Mutational analysis of a nanobody designed against Azospirillum excisionase

The target was excisionase from Azospirillum, with the sequence: MAKVDHKQPAPEPPRIEKAGYSVPEFCYGAGIGRSKAYELMGDGLIRFVTVGRRRIITDSPAEFLARVASNTGG

The starting nanobody, numbered sequentially along its chain, was: QVQLVESGGGSVQAGGSLRLSCAASGSTFSNYITGWFRQAPGKEREGVAALTMRGKPQYYADSVKGRFTVSLDNAKNTVYLQMNSLKPEDTALYYCAAVPPGVTTLGNPAYFAYWGQGTQVTVSA

The two are predicted to dock like this:
């Protein structure tokens, strides 16, 4: 049986990790409302930085969702 | 940076109550997520209760729900653990711990950065 092809696929470009989310982006990704996101930021349950008057959330929606189930208690 | 000192431990008979305190210096609890942890002899350290930077209770271990209450007094920069209906299995060294804000597993000691020396609680049958 002959070989599959003469060349390997090109290397994928380096992955650029999304370092920050606008509040609307985070809300979309996490499936929560803006009011809840501001509550969580004030409670310290998601991390953000402020650039001018804008908040940039620096935790990912996926990481947040993974933790929320283990933090539910009484 | 933040230093934590627990107090209020002691010996009590089953069914009794204790209130533990954790005083912070060098910073304020409003900059941290705070938790109470405990370690019985020969066992791993386990999460007991946690509260948010605003002092909202956010986590209780199933074994303490309905019996323990965590709270914050911002004016005194002190976190409390009110422990009611104590049982012999609550006997442990109790620690206060803090971590800067972010996504955190509140019952997992590995996420917490700053720790007190602990205060002993002993519950006799």
């Amino acid at each position: 049986m002959a070989k599959v092809d003469h060349k390997q696929p090109a290397p994928e470009p380096p992955r650029i990790e999304k370092a920050g989310y606008s509040v609307p982006e985070f809300c979309y990704g996490a499936g929560i409302g803006r009011s809840k996101a501001y509550e969580l930021m004030g409670d310290g349950l998601i991390r953000f930085v402020t650039v001018g008057r804008r908040r940039i959330i620096t935790d990912s929606p996926a990481e947040f969702l993974a933790r929320v189930a283990s933090n539910t208690g009484g | 940076q933040v230093q934590l000192v627990e107090s209020g431990g002691g010996s009590v008979q089953a069914g009794g109550s204790l209130r533990l305190s954790c005083a912070a210096s060098g910073s304020t609890f409003s900059n941290y997520i705070t938790g109470w942890f405990r370690q019985a002899p020969g066992k791993e350290r386990e999460g007991v209760a946690a509260l948010t930077m605003r002092g909202k209770p956010q986590y209780y271990a199933d074994s303490v729900k309905g019996r323990f209450t965590v709270s914050l007094d911002n004016a005194k920069n002190t976190v409390y653990l009110q422990m009611n209906s104590l049982k012999p299995e609550d006997t442990a060294l109790y620690y206060c711990a803090a971590v800067p804000p972010g996504v955190t597993t509140l019952g997992n000691p590995a996420y917490f950065a700053y720790w007190g020396q602990g205060t002993q609680v002993t519950v006799s049958a």

All structures and changes in binding were computed predictions, not laboratory measurements.

1. The first round changed Met53 to Ile and Arg54 to Lys in the binder's CDR2. Met53 lay against target Asp43 and Gly44, sharing a backbone hydrogen bond with Asp43, while Arg54 formed a salt bridge with Asp43 and a hydrogen bond to the target's Gly42 backbone. With both mutations in place, the starting nanobody was predicted to be outperformed, and the variant became the working design. Ile53 preserved the methionine's contacts, Lys54 touched only Gly42, and binder Val103 gained a backbone hydrogen bond to target Arg67. The salt bridge thus appeared dispensable, although neither mutation could be credited alone.

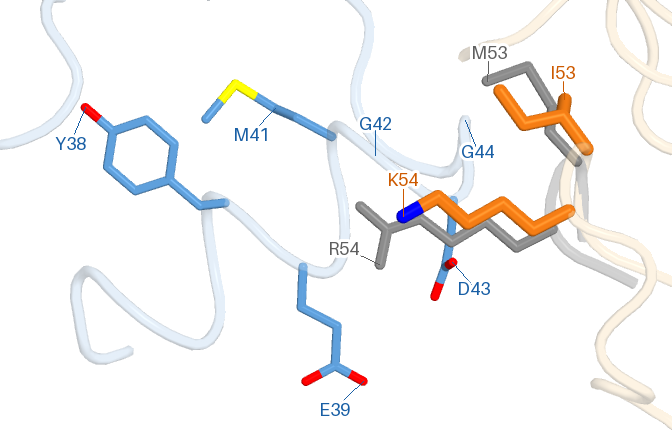
Met53 to Ile and Arg54 to Lys beside target Gly42, Asp43 and Gly44, with old side chains in gray, new ones in orange and target residues in blue. Dashes in these pictures mark polar contacts in a single prediction; a bond that most other predictions lack is treated as absent in the text.

2. Binder Gln58, which rested against target Leu45, was changed to Ile. The variant's predicted affinity was lower than that of the working design, and it was set aside. No reliable bound arrangement emerged, so it was unclear why a nonpolar side chain fared poorly beside a leucine.

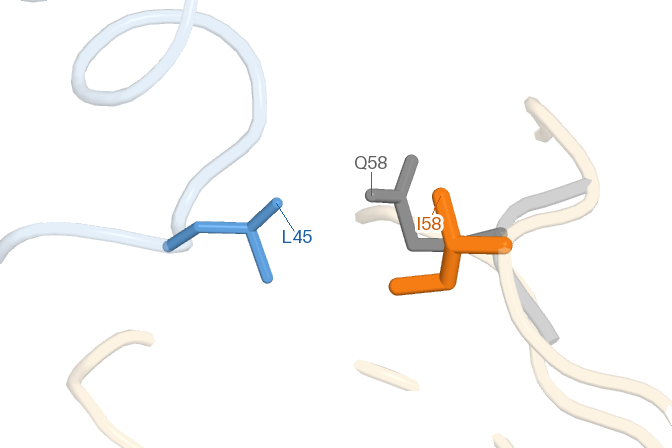
Gln58 to Ile beside target Leu45.

3. Tyr59 to Glu altered a CDR2 residue in contact with the target's terminal Gly74. Modelling indicated greatly impaired binding, and the mutation was dropped. The variant could not be placed with confidence; possibly glutamate's reach put its charge where the target's tail offered no partner.

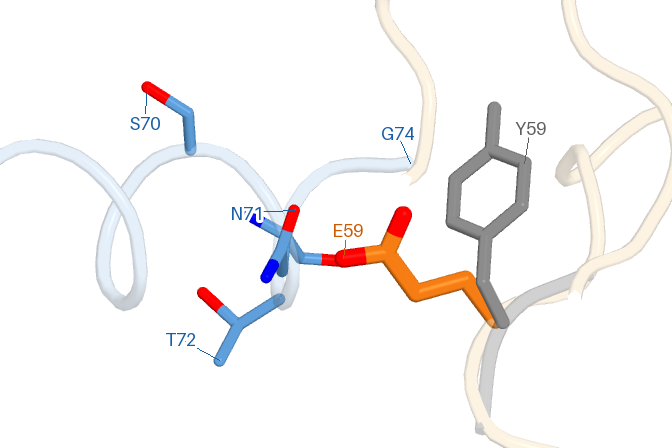
Tyr59 to Glu, superimposed on the earlier design's pose, near target Ser70, Asn71, Thr72 and Gly74.

4. Val103 to Lys was tried in CDR3. The valine sat among target Asp59, Glu63, Phe64 and Arg67, with its backbone hydrogen-bonded to Asp59 and Arg67. Placed in the working design, lysine shifted predicted binding very unfavorably and was not retained. The geometry of the complex was uncertain, but a long, charged side chain probably could not fit this site, despite the acidic residues nearby.

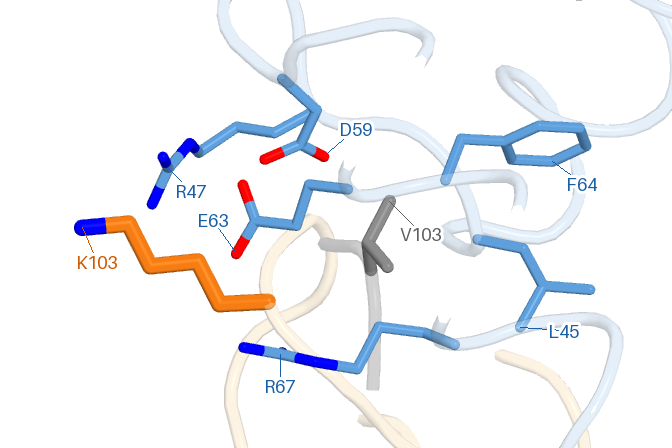
Val103 to Lys, overlaid on the earlier pose, among target Asp59, Glu63, Phe64 and Arg67.

5. This round combined Ile33 to Leu in CDR1 with Leu106 to Tyr in CDR3. Ile33 touched target Gly44 and Leu45, while Leu106 lay against target Asn71 and hydrogen-bonded to it through the backbone. The working design was predicted to remain by far the better binder and was kept. No dependable complex was obtained, and either the altered branching at 33 or the bulky ring at 106 could have been responsible.

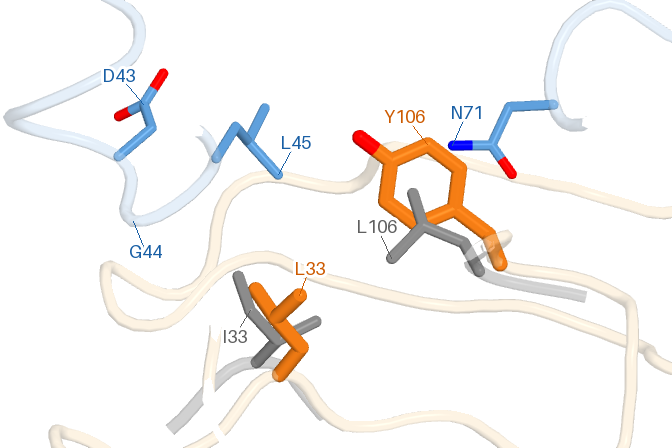
Ile33 to Leu and Leu106 to Tyr with target Asp43, Gly44, Leu45 and Asn71.

6. Binder Lys56, which formed a salt bridge with target Asp43, was changed to Arg. Computed affinity fell below that of the working design, so lysine stayed. The new contacts could not be established. Because the positive charge was conserved, the broader guanidinium group may have suited the space beside Asp43 less well.

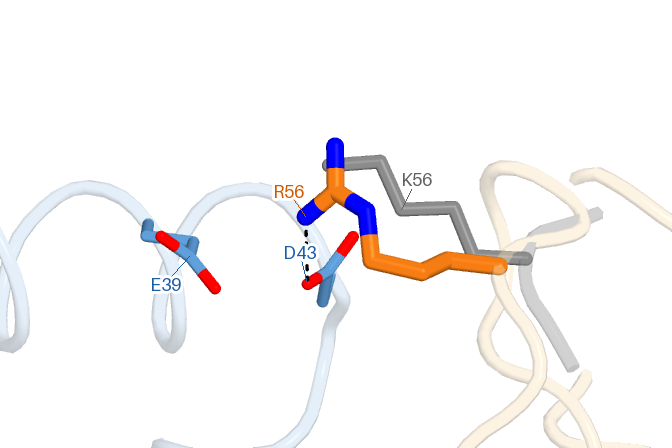
Lys56 to Arg near target Glu39 and Asp43.

7. Ile53 to Val and Val103 to Ile were made together in the binder. Ile53 contacted target Asp43 and Gly44, and Val103 occupied the site bordered by target Asp59, Glu63, Phe64 and Arg67. The prediction was impaired binding, and both were discarded. Without a trustworthy structure, looser packing at 53 and crowding at 103 were both plausible causes.

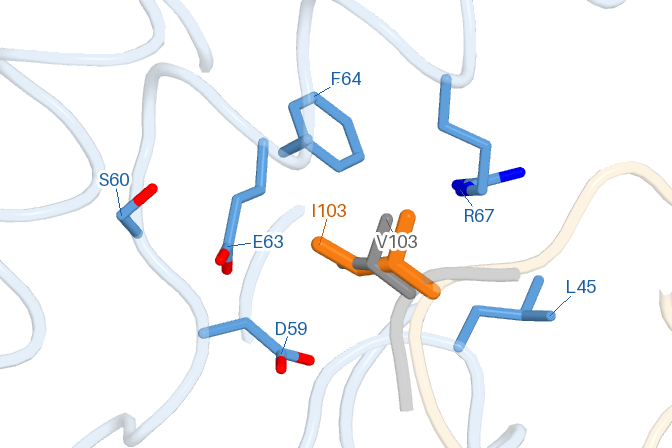
Val103 to Ile among target Leu45, Asp59, Glu63, Phe64 and Arg67.

8. Val103 to Ala removed two methyl groups from the binder residue facing target Asp59, Glu63, Phe64 and Arg67. The mutation shifted modelled binding favorably and entered the working design. Ala103 no longer touched Glu63, but kept both backbone hydrogen bonds and added one to the backbone of target Leu45. Binder Thr105 gained a hydrogen bond to the Arg67 backbone, while binder Tyr111 lost its bond to Arg67 and binder Lys56 its packing against target Asp43. The smaller side chain probably let the CDR3 backbone settle closer, consistent with the results for lysine and isoleucine.

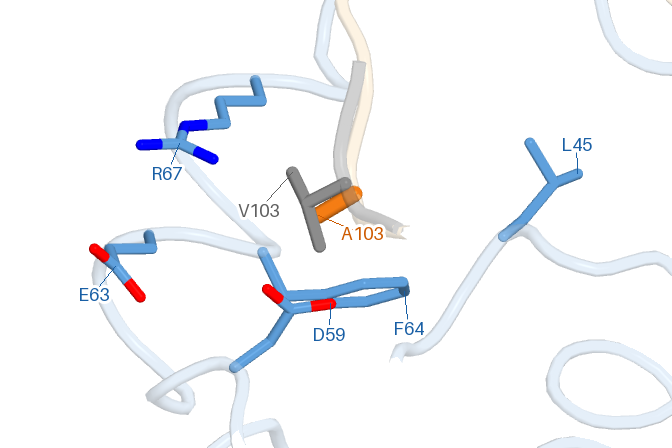
Val103 to Ala among target Leu45, Asp59, Glu63, Phe64 and Arg67.

9. The binder next received Thr52 to Ile and Leu106 to Pro. Thr52 touched target Asp43, and Leu106 held target Asn71 through packing and a backbone hydrogen bond. The working design was expected to bind much better than this variant, which was abandoned. No convincing placement was found. Proline lacks an amide hydrogen and restricts the backbone, so it may have disrupted the bond to Asn71, although isoleucine beside the charged Asp43 could also have contributed.

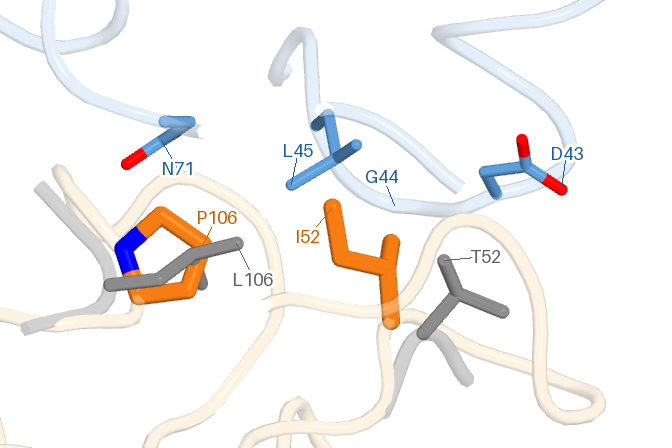
Thr52 to Ile and Leu106 to Pro, superimposed on the earlier pose, with target Asp43, Gly44, Leu45 and Asn71.

10. Gln58 to Ile was repeated, now in a binder carrying Ala103. Here the glutamine touched target Leu45 and shared a backbone hydrogen bond with target Gly73. Predicted affinity was about the same as that of the working design, which was left unchanged. Ile58 kept the Leu45 contact but not the hydrogen bond, and nonpolar packing may have offset that loss. Comparison with round 2 suggested that the mutation's effect depended on the surrounding sequence.

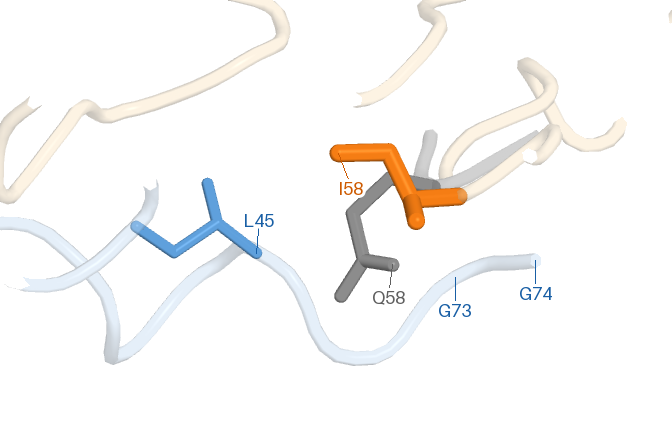
Gln58 to Ile with target Leu45, Gly73 and Gly74.

11. Tyr111 to Lys replaced a CDR3 ring that lay against target Arg67. The calculation gave impaired binding, and tyrosine was retained. Lys111 made no persistent contact with the target; elsewhere, binder Thr105 gained contact with target Ser70 and binder Ile53 lost contact with target Gly42. An aromatic ring can lie favorably along an arginine, whereas lysine brings a like charge, which probably accounted for the decline.

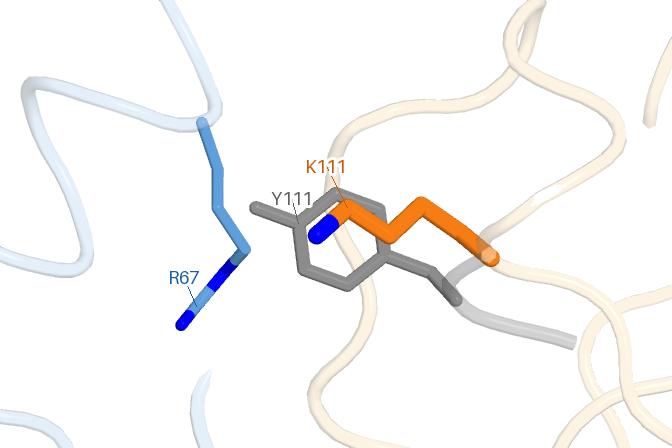
Tyr111 to Lys beside target Arg67.

12. Ile53 to Tyr was paired with Tyr111 to Phe. Binder Ile53 lay along target Gly42, Asp43 and Gly44, with a backbone bond to Asp43, and binder Tyr111 touched target Arg67. Together the mutations shifted predicted binding sharply for the worse, and neither was adopted. The binding mode was unresolved. Since phenylalanine preserved the ring at 111, added bulk at 53 seemed the likelier cause, but it was not tested alone.

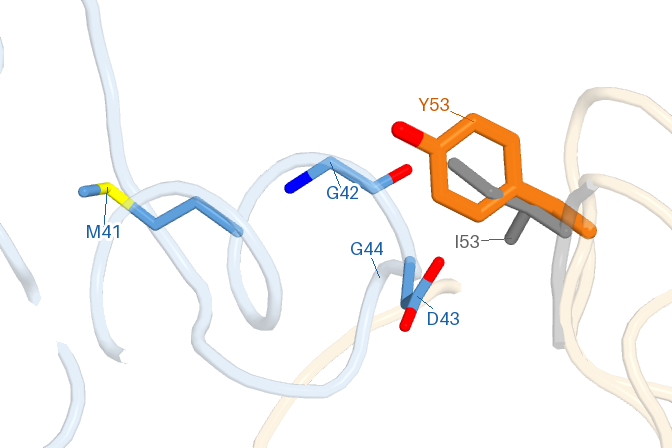
Ile53 to Tyr, overlaid on the earlier pose, beside target Met41, Gly42, Asp43 and Gly44.

13. Leu106 to Arg changed the CDR3 residue that lay against and hydrogen-bonded to target Asn71. The working design was predicted to be much the stronger binder and remained in place. The variant's contacts could not be assigned reliably. Arginine can make the same backbone bonds as leucine, so the side chain itself appeared to matter, perhaps through leucine's moderate size and nonpolar surface.

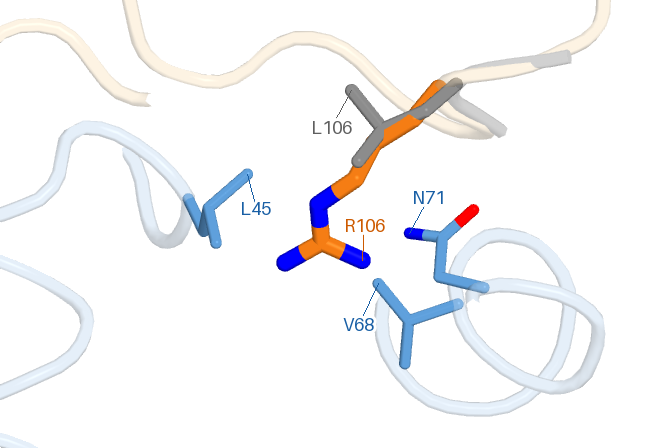
Leu106 to Arg, superimposed on the earlier pose, near target Leu45, Val68 and Asn71.

14. Binder Thr104, whose only interaction with the target was a backbone hydrogen bond to Asn71, was changed to Ile. The variant's computed affinity was higher, and it became the working design. Ile104 kept that bond and added none, while binder Ile53 lost packing against target Gly42 and binder Ala103 against target Arg67. These contacts did not explain the improvement.

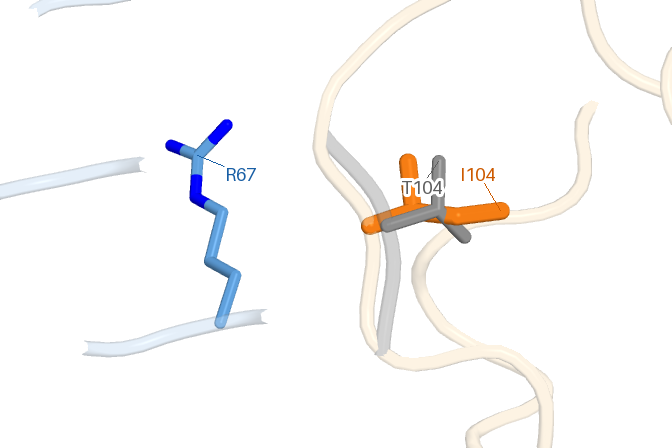
Thr104 to Ile near target Arg67.

15. Tyr59 to Leu and Ile104 to Pro were introduced together. Binder Tyr59 only grazed target Gly74, and binder Ile104 made the backbone bond to target Asn71. Modelling showed severely impaired binding, and the pair was rejected. No well-defined complex resulted. Proline may have distorted a CDR3 segment that bound largely through its backbone, although an effect of the leucine could not be excluded.

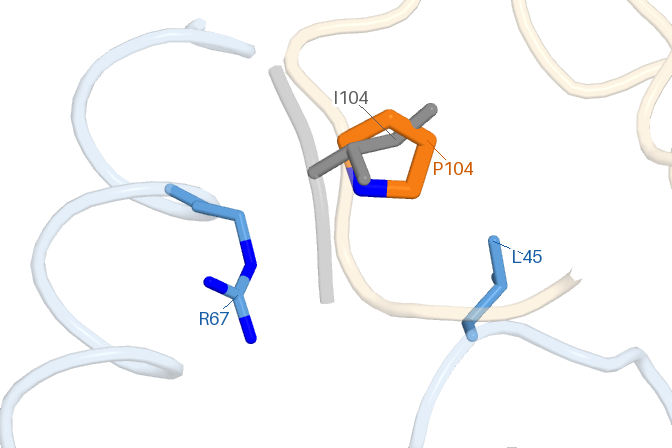
Ile104 to Pro near target Leu45 and Arg67.

16. Thr52 to His altered a CDR2 residue resting against target Asp43. In the working design, this mutation moved expected binding in a strongly unfavorable direction, so threonine was kept. The variant's position on the target was uncertain. Together with round 9, the result suggested little room for a larger side chain at 52.

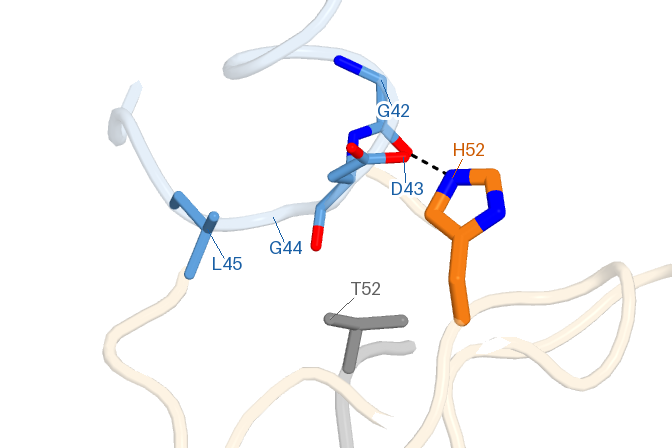
Thr52 to His beside target Gly42, Asp43, Gly44 and Leu45.

17. Binder Tyr59, still in marginal contact with target Gly74, was changed to Asp. With this mutation the working design was predicted to be outperformed, and the change was carried forward. The new aspartate lay against target Asn71 and Thr72 and hydrogen-bonded to the backbones of target Thr72 and Gly73. Binder Gln58 moved its packing from target Leu45 to Gly73, and binder Thr105 gained a backbone-to-backbone bond with target Arg67. The short carboxylate probably accepted hydrogen bonds from amide groups in the target's tail. Glutamate had fared far worse, albeit in an earlier working design, suggesting that length mattered and charge alone was insufficient.

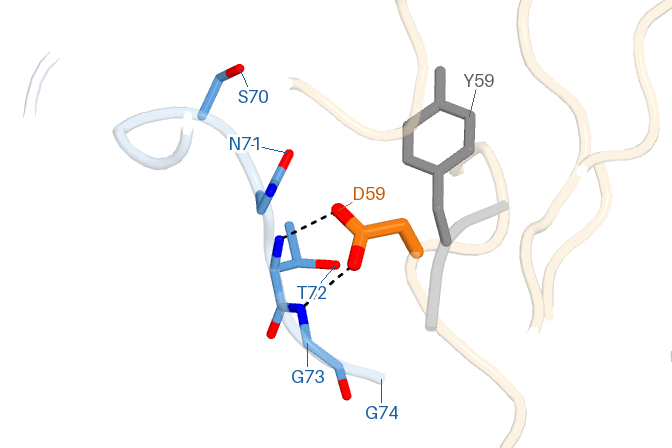
Tyr59 to Asp beside target Ser70, Asn71, Thr72, Gly73 and Gly74.

The best design overall carried Met53 to Ile, Arg54 to Lys, Tyr59 to Asp, Val103 to Ala and Thr104 to Ile. It was predicted to bind far better than the starting nanobody, and its interface was modelled with confidence.

Its sequence was: QVQLVESGGGSVQAGGSLRLSCAASGSTFSNYITGWFRQAPGKEREGVAALTIKGKPQDYADSVKGRFTVSLDNAKNTVYLQMNSLKPEDTALYYCAAVPPGAITLGNPAYFAYWGQGTQVTVSA

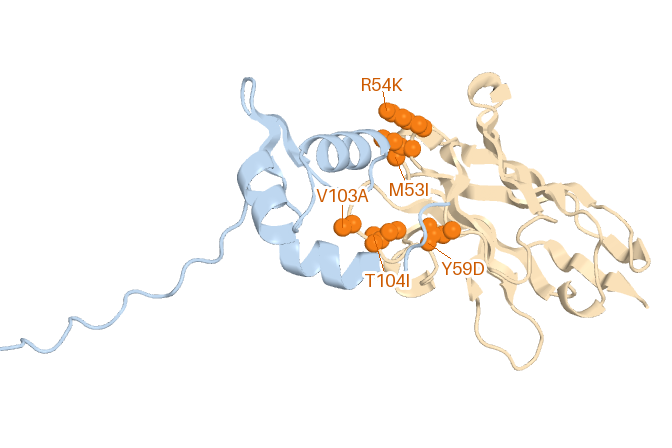
The final complex, with the target in pale blue, the binder in pale orange and side chains that differ from the start as orange spheres.

The predictions favored a binder that laid its CDR3 backbone closely against the target, with binder residues 102 to 106 hydrogen-bonding to target Gly44, Leu45, Asp59, Arg67 and Asn71. Within this loop they preferred a small alanine at 103, isoleucine over threonine at 104, and leucine at 106, supported by tyrosine at 111 against target Arg67. In CDR2 they favored a compact threonine at 52, isoleucine and lysine (tested as a pair) at 53 and 54 along target Gly42 to Gly44, and lysine at 56 for the salt bridge to target Asp43. A short aspartate at binder position 59 best engaged the target's tail.

The predictions disfavored positively charged side chains at binder positions 103, 106 and 111, histidine at 52, arginine at 56 and glutamate at 59. Proline at 104 or 106 and an aromatic ring at 53 or 106 also appeared best avoided, although that evidence came only from paired mutations.